Mutating an antibody Fv against a cytochrome b5 heme-binding domain

The target is a cytochrome b5 heme-binding domain-containing protein from Rhabditida.

Target sequence (residues named without a prefix): MTNEKYFSIDEVNLHKYPDDIWLIKDGKVYNLTCYYKSHPGGDAMLKYAGKDISIVINNVVAHGFSREFIENKLSELYIGKIK

Starting Fv (heavy chain H: and light chain L:, each numbered sequentially): VH: QVQLQESGPGLVKPSETLSLTCTVSGGSISSSSYGWGWIRQPPGKGLEWIGSIYSGGITLYNPSLKSRVTISVDTSKNQFSLKMNSMTAADTAVYYCARLYGVDEFELFALLGTYFEYWGQGTLVTVSS VL: QSALTQPPSVSGAPGQRVAISCTGSSANTEGEFLIHWYQQLPRTAPKLLIYGDSKRPSGVPDRFSGSQSGTSASLVITGLQPEDEADYFCQSLDTILLAEVFGTGTKVTVL

Predicted starting complex, target first:
Amino acid sequence: MTNEKYFSIDEVNLHKYPDDIWLIKDGKVYNLTCYYKSHPGGDAMLKYAGKDISIVINNVVAHGFSREFIENKLSELYIGKIK
Amino acid sequence: QVQLQESGPGLVKPSETLSLTCTVSGGSISSSSYGWGWIRQPPGKGLEWIGSIYSGGITLYNPSLKSRVTISVDTSKNQFSLKMNSMTAADTAVYYCARLYGVDEFELFALLGTYFEYWGQGTLVTVSS
Amino acid sequence: QSALTQPPSVSGAPGQRVAISCTGSSANTEGEFLIHWYQQLPRTAPKLLIYGDSKRPSGVPDRFSGSQSGTSASLVITGLQPEDEADYFCQSLDTILLAEVFGTGTKVTVL
């Protein structure tokens, strides 16, 4: 796969605003901007904007919350990998 | 509009089991957008979360209490309940039930922003011989 | 395990400004939590005052405001009124334990 985009952590950290939200999970980068706009009460999402949420999301899933929903939603928002 | 009311005994003997019920009115306990929690407050002291129950029967418990606490839902009565085993004098407190908002197991971050939206009036439980 | 530390008490004269801090003990997700605040008037149940760091439910006066930065949050009461004399608690989720945590509580006294 030669078309994969790669981003530095510093580059992802720039995307931390309500109109421009990226997140890192397990070395992958996701653009949540449109999801945030359509998600009422998404204040927690803004707290993690531009950051690595792997530990938090993995703990949520480990406690029985929505693994399939989370994995499916993130796959729709994927934009690349961390270098 | 949504109201919560605790019911159960006000006096429990040491080593016995506390059973409390919270009756929900003005809303459905079955909604996936809400969780249902128990919080206690010893006289003159702060608030301590005991545990919560969510859609699908998923429960979270305060780690310090987990071994002796069970929270359950009875959807036919629109109620949820607290059972706490092996009561001691240290468990004397006002017990509150509350609705958590910002919980939806189908929302990516909903659990992470949860808060106790509406509270019951509280019921004093005294542990004494 | 995370703790939310608040000053035991603050005081002010009517019309004054008071601030209540709420500080997390660690920054395990870079110290950024959604902080919620509750007011507990004497002999009553707690009532939601501020949610999502800074949002006010319907019926809460705009003299109550909240903010958060890093591992610390603040509740500010401006134009302090005698009826604001109460206990105030912050609350957040410990994201490692998935456990709800209340702050240690702050008594506000109106002089």

All structures and binding effects here come from computed models of the complex, not from measurements.

Round 1 makes L:L34N in CDR-L1, where the leucine rests against D43, A44 and K47. The mutant is predicted to bind far more weakly than the starting design, which stays as the current lead. No reliable binding arrangement emerges, so new contacts cannot be assigned. Asparagine is close to leucine in size but polar, which suggests that this target helix needs a nonpolar partner.

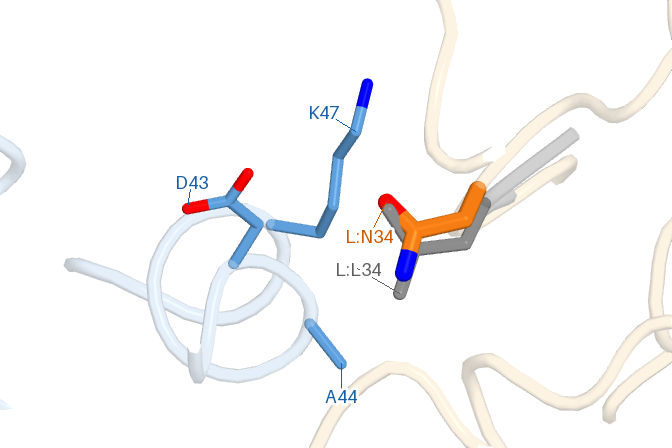
L:L34N beside D43, A44 and K47, with the old side chain in gray, the new one in orange and target residues in blue. The close-ups each come from a single predicted structure, whose polar contacts are dashed; the text goes by what most predictions agree on, which may be fewer bonds.

Round 2 tries H:L60S in CDR-H2, at a leucine that lies against H63 and F65. This is expected to hurt badly, and it is dropped. The model cannot place the Fv with confidence. Serine is probably too short and polar to cover these target rings.

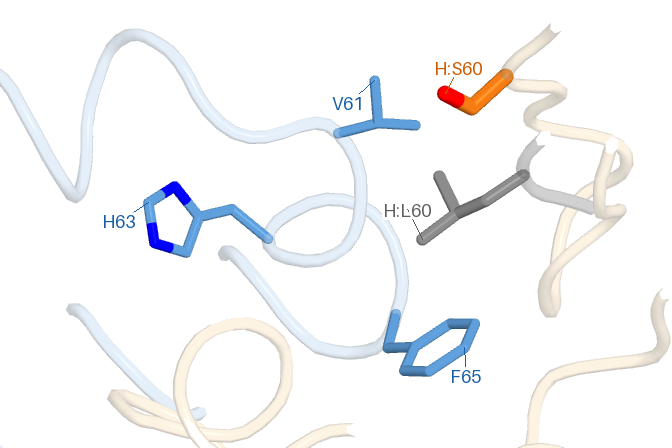
H:L60S with target residues V61, H63 and F65.

Round 3 introduces H:L112W in CDR-H3, where the leucine contacts Y48 and V56. The mutation is predicted to destabilize the complex severely, so the starting design stands. The docking is again uncertain. One plausible reading is that the rigid indole needs more room than this site offers.

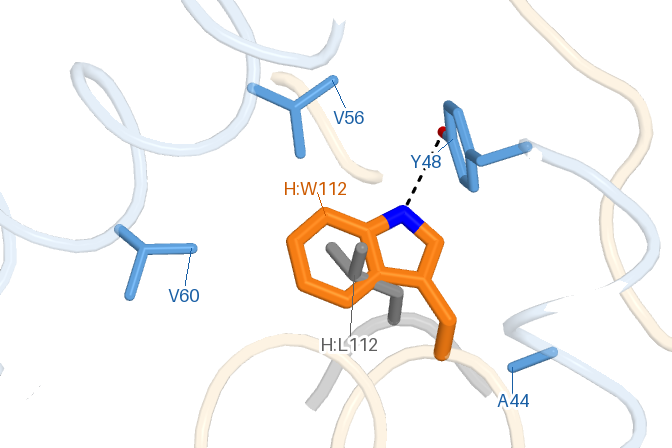
H:L112W among A44, Y48, V56 and V60.

Round 4 combines H:E107D, H:F109W and H:L111I in CDR-H3 with L:I96R in CDR-L3. Beforehand, H:E107 only grazes F69, H:F109 sits in a hydrophobic pocket of L23, L32, A44, M45 and I53, H:L111 contacts V60 and F65, and L:I96 has a backbone hydrogen bond with N59. The combination is predicted to bind more tightly and becomes the current lead.

H:W109 keeps the pocket contacts and extends to H39 and G41. H:D107 hydrogen-bonds to H39 and has a backbone hydrogen bond with S66. H:I111 retains only F65, L:R96 preserves the bond with N59, and H:L112 loses Y48. Fuller occupation of the pocket and the new polar contacts may outweigh the losses, but no mutation can be credited individually.

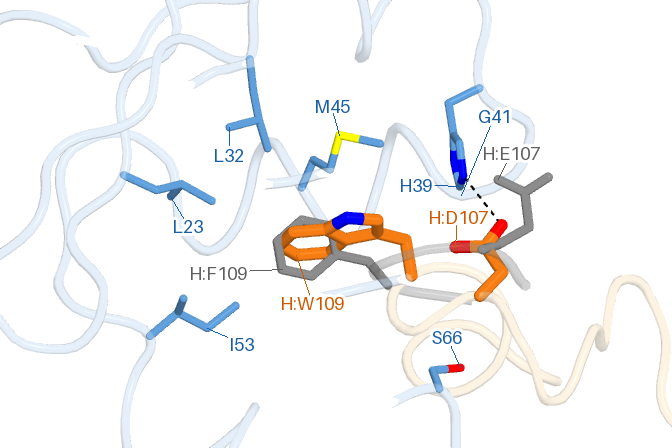
H:F109W and H:E107D with L23, L32, H39, G41, M45, I53 and S66.

Round 5 makes H:L60Y, H:F106I, L:E30F and L:L97V. H:L60 lies against H63 and F65, H:F106 brushes S66 and F69, L:E30 has a backbone hydrogen bond with K51, and L:L97 just reaches H63. Much weaker binding is predicted, and the set is discarded.

H:Y60 keeps the leucine's partners, H:I106 settles against F69 and K73, and L:V97 stays marginal. However, L:F30 only skims K51, and the salt bridge from L:E32 to K51 disappears. H:Y54 also loses F65, and L:T95 loses V56. Weaker polar pairing with K51 could contribute, though the mutations cannot be separated.

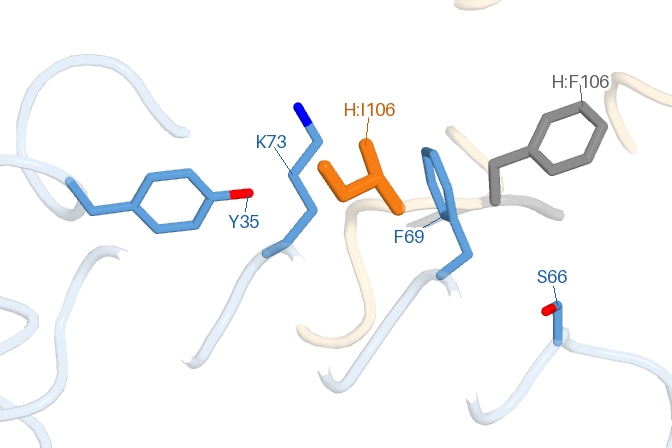
H:F106I near Y35, S66, F69 and K73.

Round 6 tests L:L97S alone, replacing the CDR-L3 leucine at the edge of H63. The change is expected to hurt and is not kept. The serine gains a backbone hydrogen bond with H63, while L:T95 comes away from V56. The loop may shift in a way that costs more packing than the new bond repays.

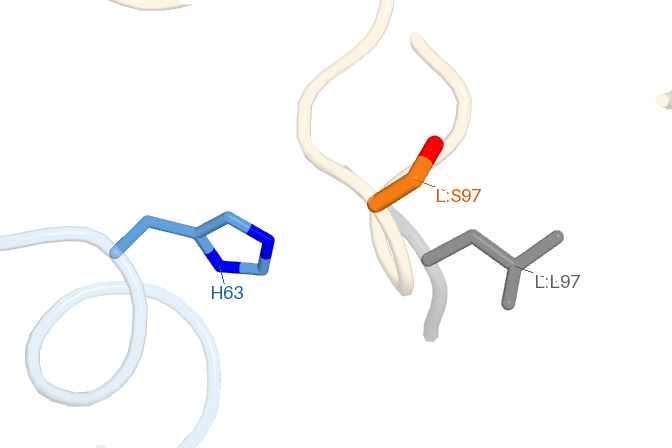
L:L97S next to H63 of the target.

Round 7 places L:G31D in CDR-L1, where the glycine makes slight contact with K47. This design is predicted to bind more weakly, leaving the current lead unchanged. Despite the nearby lysine, the aspartate finds no lasting target partner. The loop may depend on the backbone freedom of glycine.

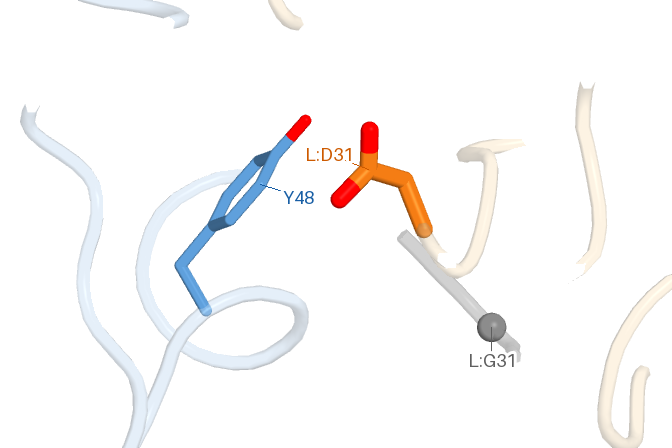
L:G31D near Y48, with the old binder overlaid on the new pose.

Round 8 brings together H:I58L, H:D104Y, H:E105M and L:L34V. H:I58 and H:E105 both contact F65, and H:E105 also has backbone hydrogen bonding with S66. H:D104 has no consistent partner, while L:L34 covers D43, A44 and K47. Together the mutations are predicted to destabilize the complex, and none is retained.

H:L58 reaches G64 as well as F65, but neither H:Y104 nor H:M105 holds on to the target, and L:V34 loses D43. H:W109 and H:L112 gain Y48, whereas H:Y54 loses F65, H:L108 loses I70 and L:T95 loses V56. A looser hold around F65 and S66 and the shorter side chain at L:34 are both possible causes.

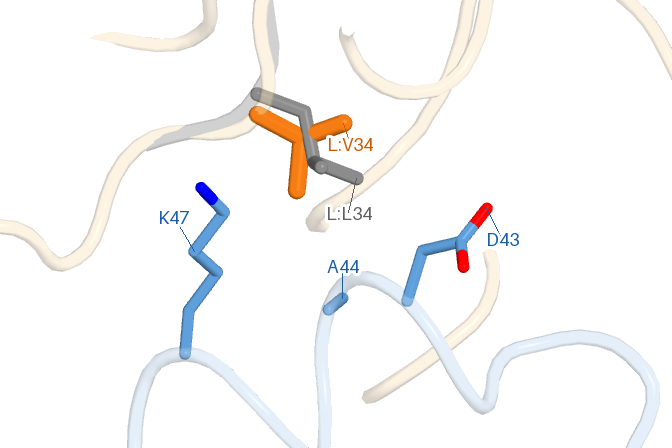
L:L34V with D43, A44 and K47.

Round 9 tries L:L34Y by itself, at the same leucine over D43, A44 and K47. It is expected to hurt greatly, and the leucine stays. The prediction gives no dependable pose. Since asparagine also fares poorly, the site probably needs a particular size as well as nonpolar character, with tyrosine too bulky.

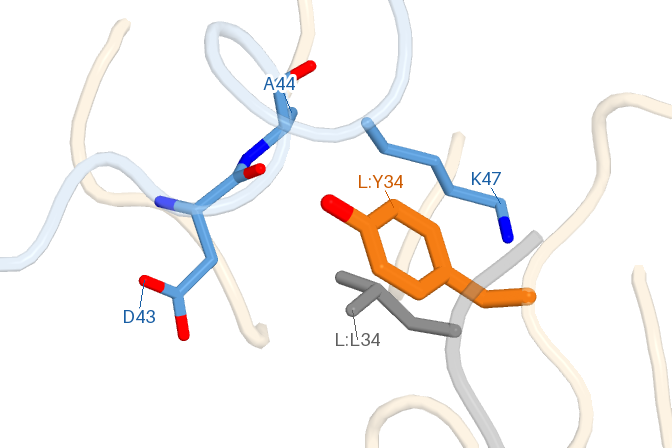
L:L34Y alongside D43, A44 and K47.

Round 10 makes H:D104N, L:E32L, L:F33H and L:L97S. In CDR-L1, L:E32 forms a salt bridge with K51 and meets Y48 through packing and a backbone hydrogen bond, while L:F33 has a backbone hydrogen bond with K47. H:D104 lacks a stable contact, and L:L97 grazes H63. The resulting Fv is predicted to bind more tightly, and all these mutations pass into the current lead.

L:H33 now lies against Y48 and hydrogen-bonds to it, as a polar aromatic ring can. L:L32 only brushes K47, H:N104 remains unengaged, and L:S97 makes its backbone hydrogen bond with H63. Elsewhere, H:I111 gains V60 and L:K55 packs against D43. Because L:L97S alone is unfavorable in round 6, the gain probably comes from the other mutations or from the combination.

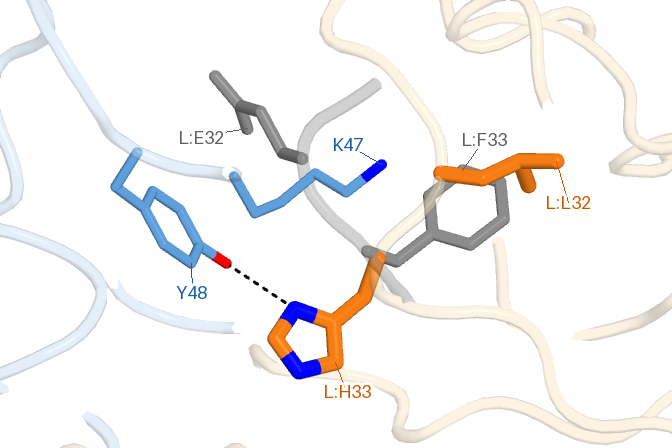
L:E32L and L:F33H near K47 and Y48, with the old binder overlaid on the new pose.

Round 11 applies H:W109S to the tryptophan surrounded by L23, L32, H39, G41, A44, M45 and I53. This is predicted to destabilize the complex strongly, so the tryptophan remains. Serine touches only M45 and most likely leaves the hydrophobic pocket largely empty.

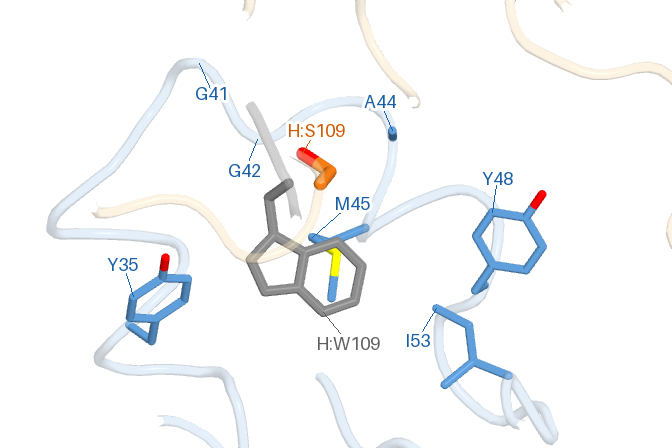
H:W109S with Y35, G41, G42, A44, M45, Y48 and I53.

Round 12 combines H:Y54L, H:E105L, L:L34Q and L:S97N. Both heavy-chain residues contact F65, L:L34 covers D43, A44 and K47, and L:S97 has the backbone hydrogen bond with H63. The variant is predicted to bind far more weakly and is set aside.

The new leucines still meet F65 and L:N97 keeps the H63 bond, but L:Q34 loses K47. H:D107 adds a hydrogen bond to Y35 and packing with H39, and H:W109 trades A44 for Y48. Meanwhile H:L60 loses F65 and H:I111 loses V60. A polar amide at L:34 is a reasonable suspect given round 1, although it is not isolated here.

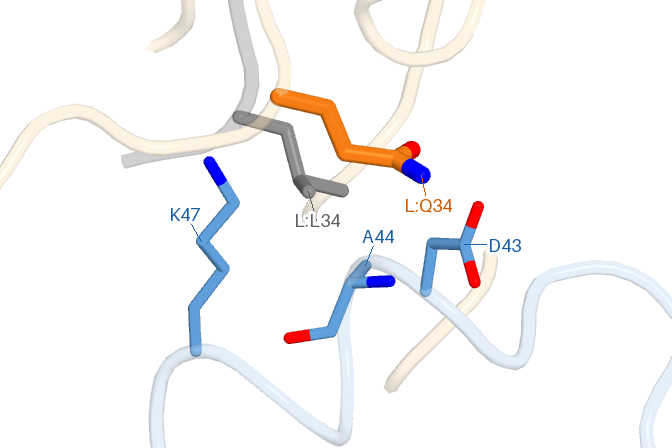
L:L34Q beside D43, A44 and K47.

Round 13 introduces H:W109V, L:G52N, L:S97H and L:L98Y. H:W109 fills the pocket, L:G52 in CDR-L2 skims D43, L:S97 bonds with H63, and L:L98 contacts V60, H63 and F65. The set is expected to hurt severely, and the current lead holds.

H:V109 hardly reaches A44 and M45, and L:H97 has no persistent contact. L:N52 packs and hydrogen-bonds with D43, and L:Y98 exchanges F65 for N59. H:L112 gains Y48, while H:E105 loses F65. As in round 11, an underfilled pocket is a likely cost, though the other mutations may contribute.

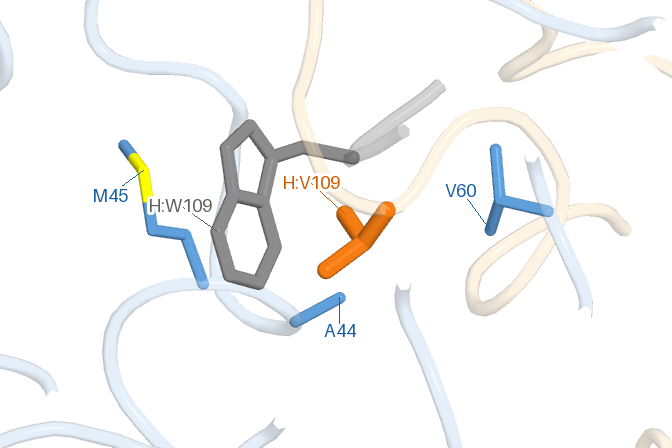
H:W109V near A44, M45 and V60, with the old binder overlaid on the new pose.

Round 14 makes H:L112M, at a leucine that now contacts only V56. The mutant is predicted to bind more weakly and is not carried forward. Methionine keeps V56 and adds Y48, which H:W109 also gains, so the contacts do not explain the result. Taken with round 3, it suggests that the compact, branched leucine fits better than a longer or larger side chain.

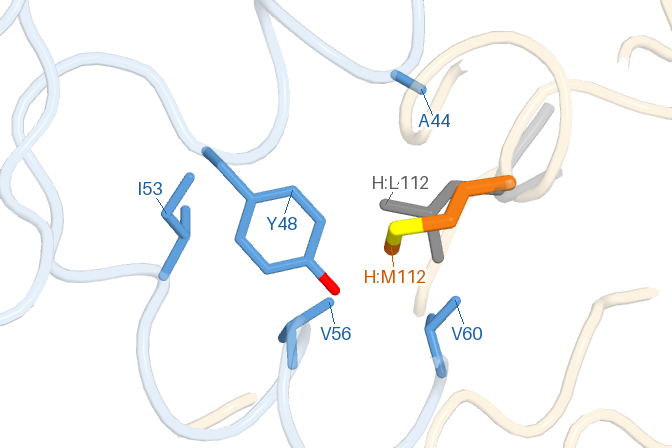
H:L112M among A44, Y48, I53, V56 and V60.

Round 15 tests H:V103G in CDR-H3, where the valine has no sustained contact with the target. The mutation is expected to help and joins the current lead. Glycine makes no such contact either, so any benefit appears indirect. It may let the loop adopt its bound shape with less strain.

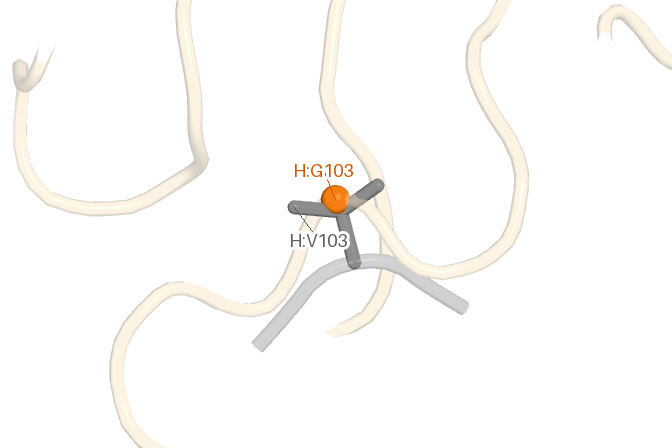
H:V103G, with no target residue close enough to draw.

Round 16 makes H:G35S in CDR-H1, at a glycine with no regular target partner. It is predicted to stabilize the complex and is kept. The serine does not engage the target, but H:D107 gains packing against H39. Support for the neighboring CDR-H3 loop is a possible explanation.

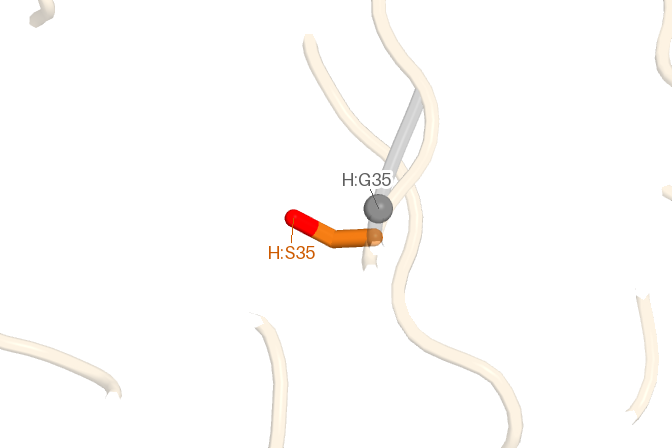
H:G35S, with no target residue within drawing range.

The best design overall is the one from round 16. It carries H:G35S, H:V103G, H:D104N, H:E107D, H:F109W, H:L111I, L:E32L, L:F33H, L:I96R and L:L97S. It is predicted to bind far more tightly than the starting Fv, with a confidently modelled interface.

Final sequence: VH: QVQLQESGPGLVKPSETLSLTCTVSGGSISSSSYSWGWIRQPPGKGLEWIGSIYSGGITLYNPSLKSRVTISVDTSKNQFSLKMNSMTAADTAVYYCARLYGGNEFDLWAILGTYFEYWGQGTLVTVSS VL: QSALTQPPSVSGAPGQRVAISCTGSSANTEGLHLIHWYQQLPRTAPKLLIYGDSKRPSGVPDRFSGSQSGTSASLVITGLQPEDEADYFCQSLDTRSLAEVFGTGTKVTVL

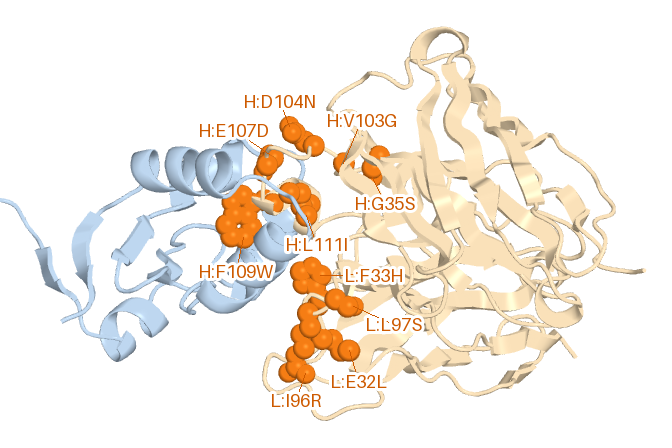
The whole final complex, with the target in pale blue, the binder in pale orange and side chains that differ from the start as orange spheres.

The predictions favor a large aromatic residue at H:109, where tryptophan fills the pocket of L23, L32, Y35, A44, M45 and I53. Nonpolar CDR-H3 neighbors extend this core: H:F106 on F69, H:L108 on I57, V60 and I70, H:I111 on V60 and F65, and H:L112 on V56. Target F65 also gathers H:Y54, H:I58, H:L60, H:E105 and L:L98, making a mostly hydrophobic patch. Leucine is the favored residue among those tried at H:60, at H:112 and at L:34, where it covers D43, A44 and K47.

Around this core, the favored design pairs L:D53 and L:Q68 with K47, L:K55 with D43, and H:D107 with H39, while CDR-L3 makes backbone hydrogen bonds with N59 and H63. Away from direct contact, the predictions prefer glycine at H:103 and serine at H:35. They argue against small residues at H:109, serine at H:60, polar or bulky replacements at L:34, longer side chains at H:112 and aspartate at L:31. An added contact alone is a poor guide, since several variants gain one and are still predicted to bind more weakly.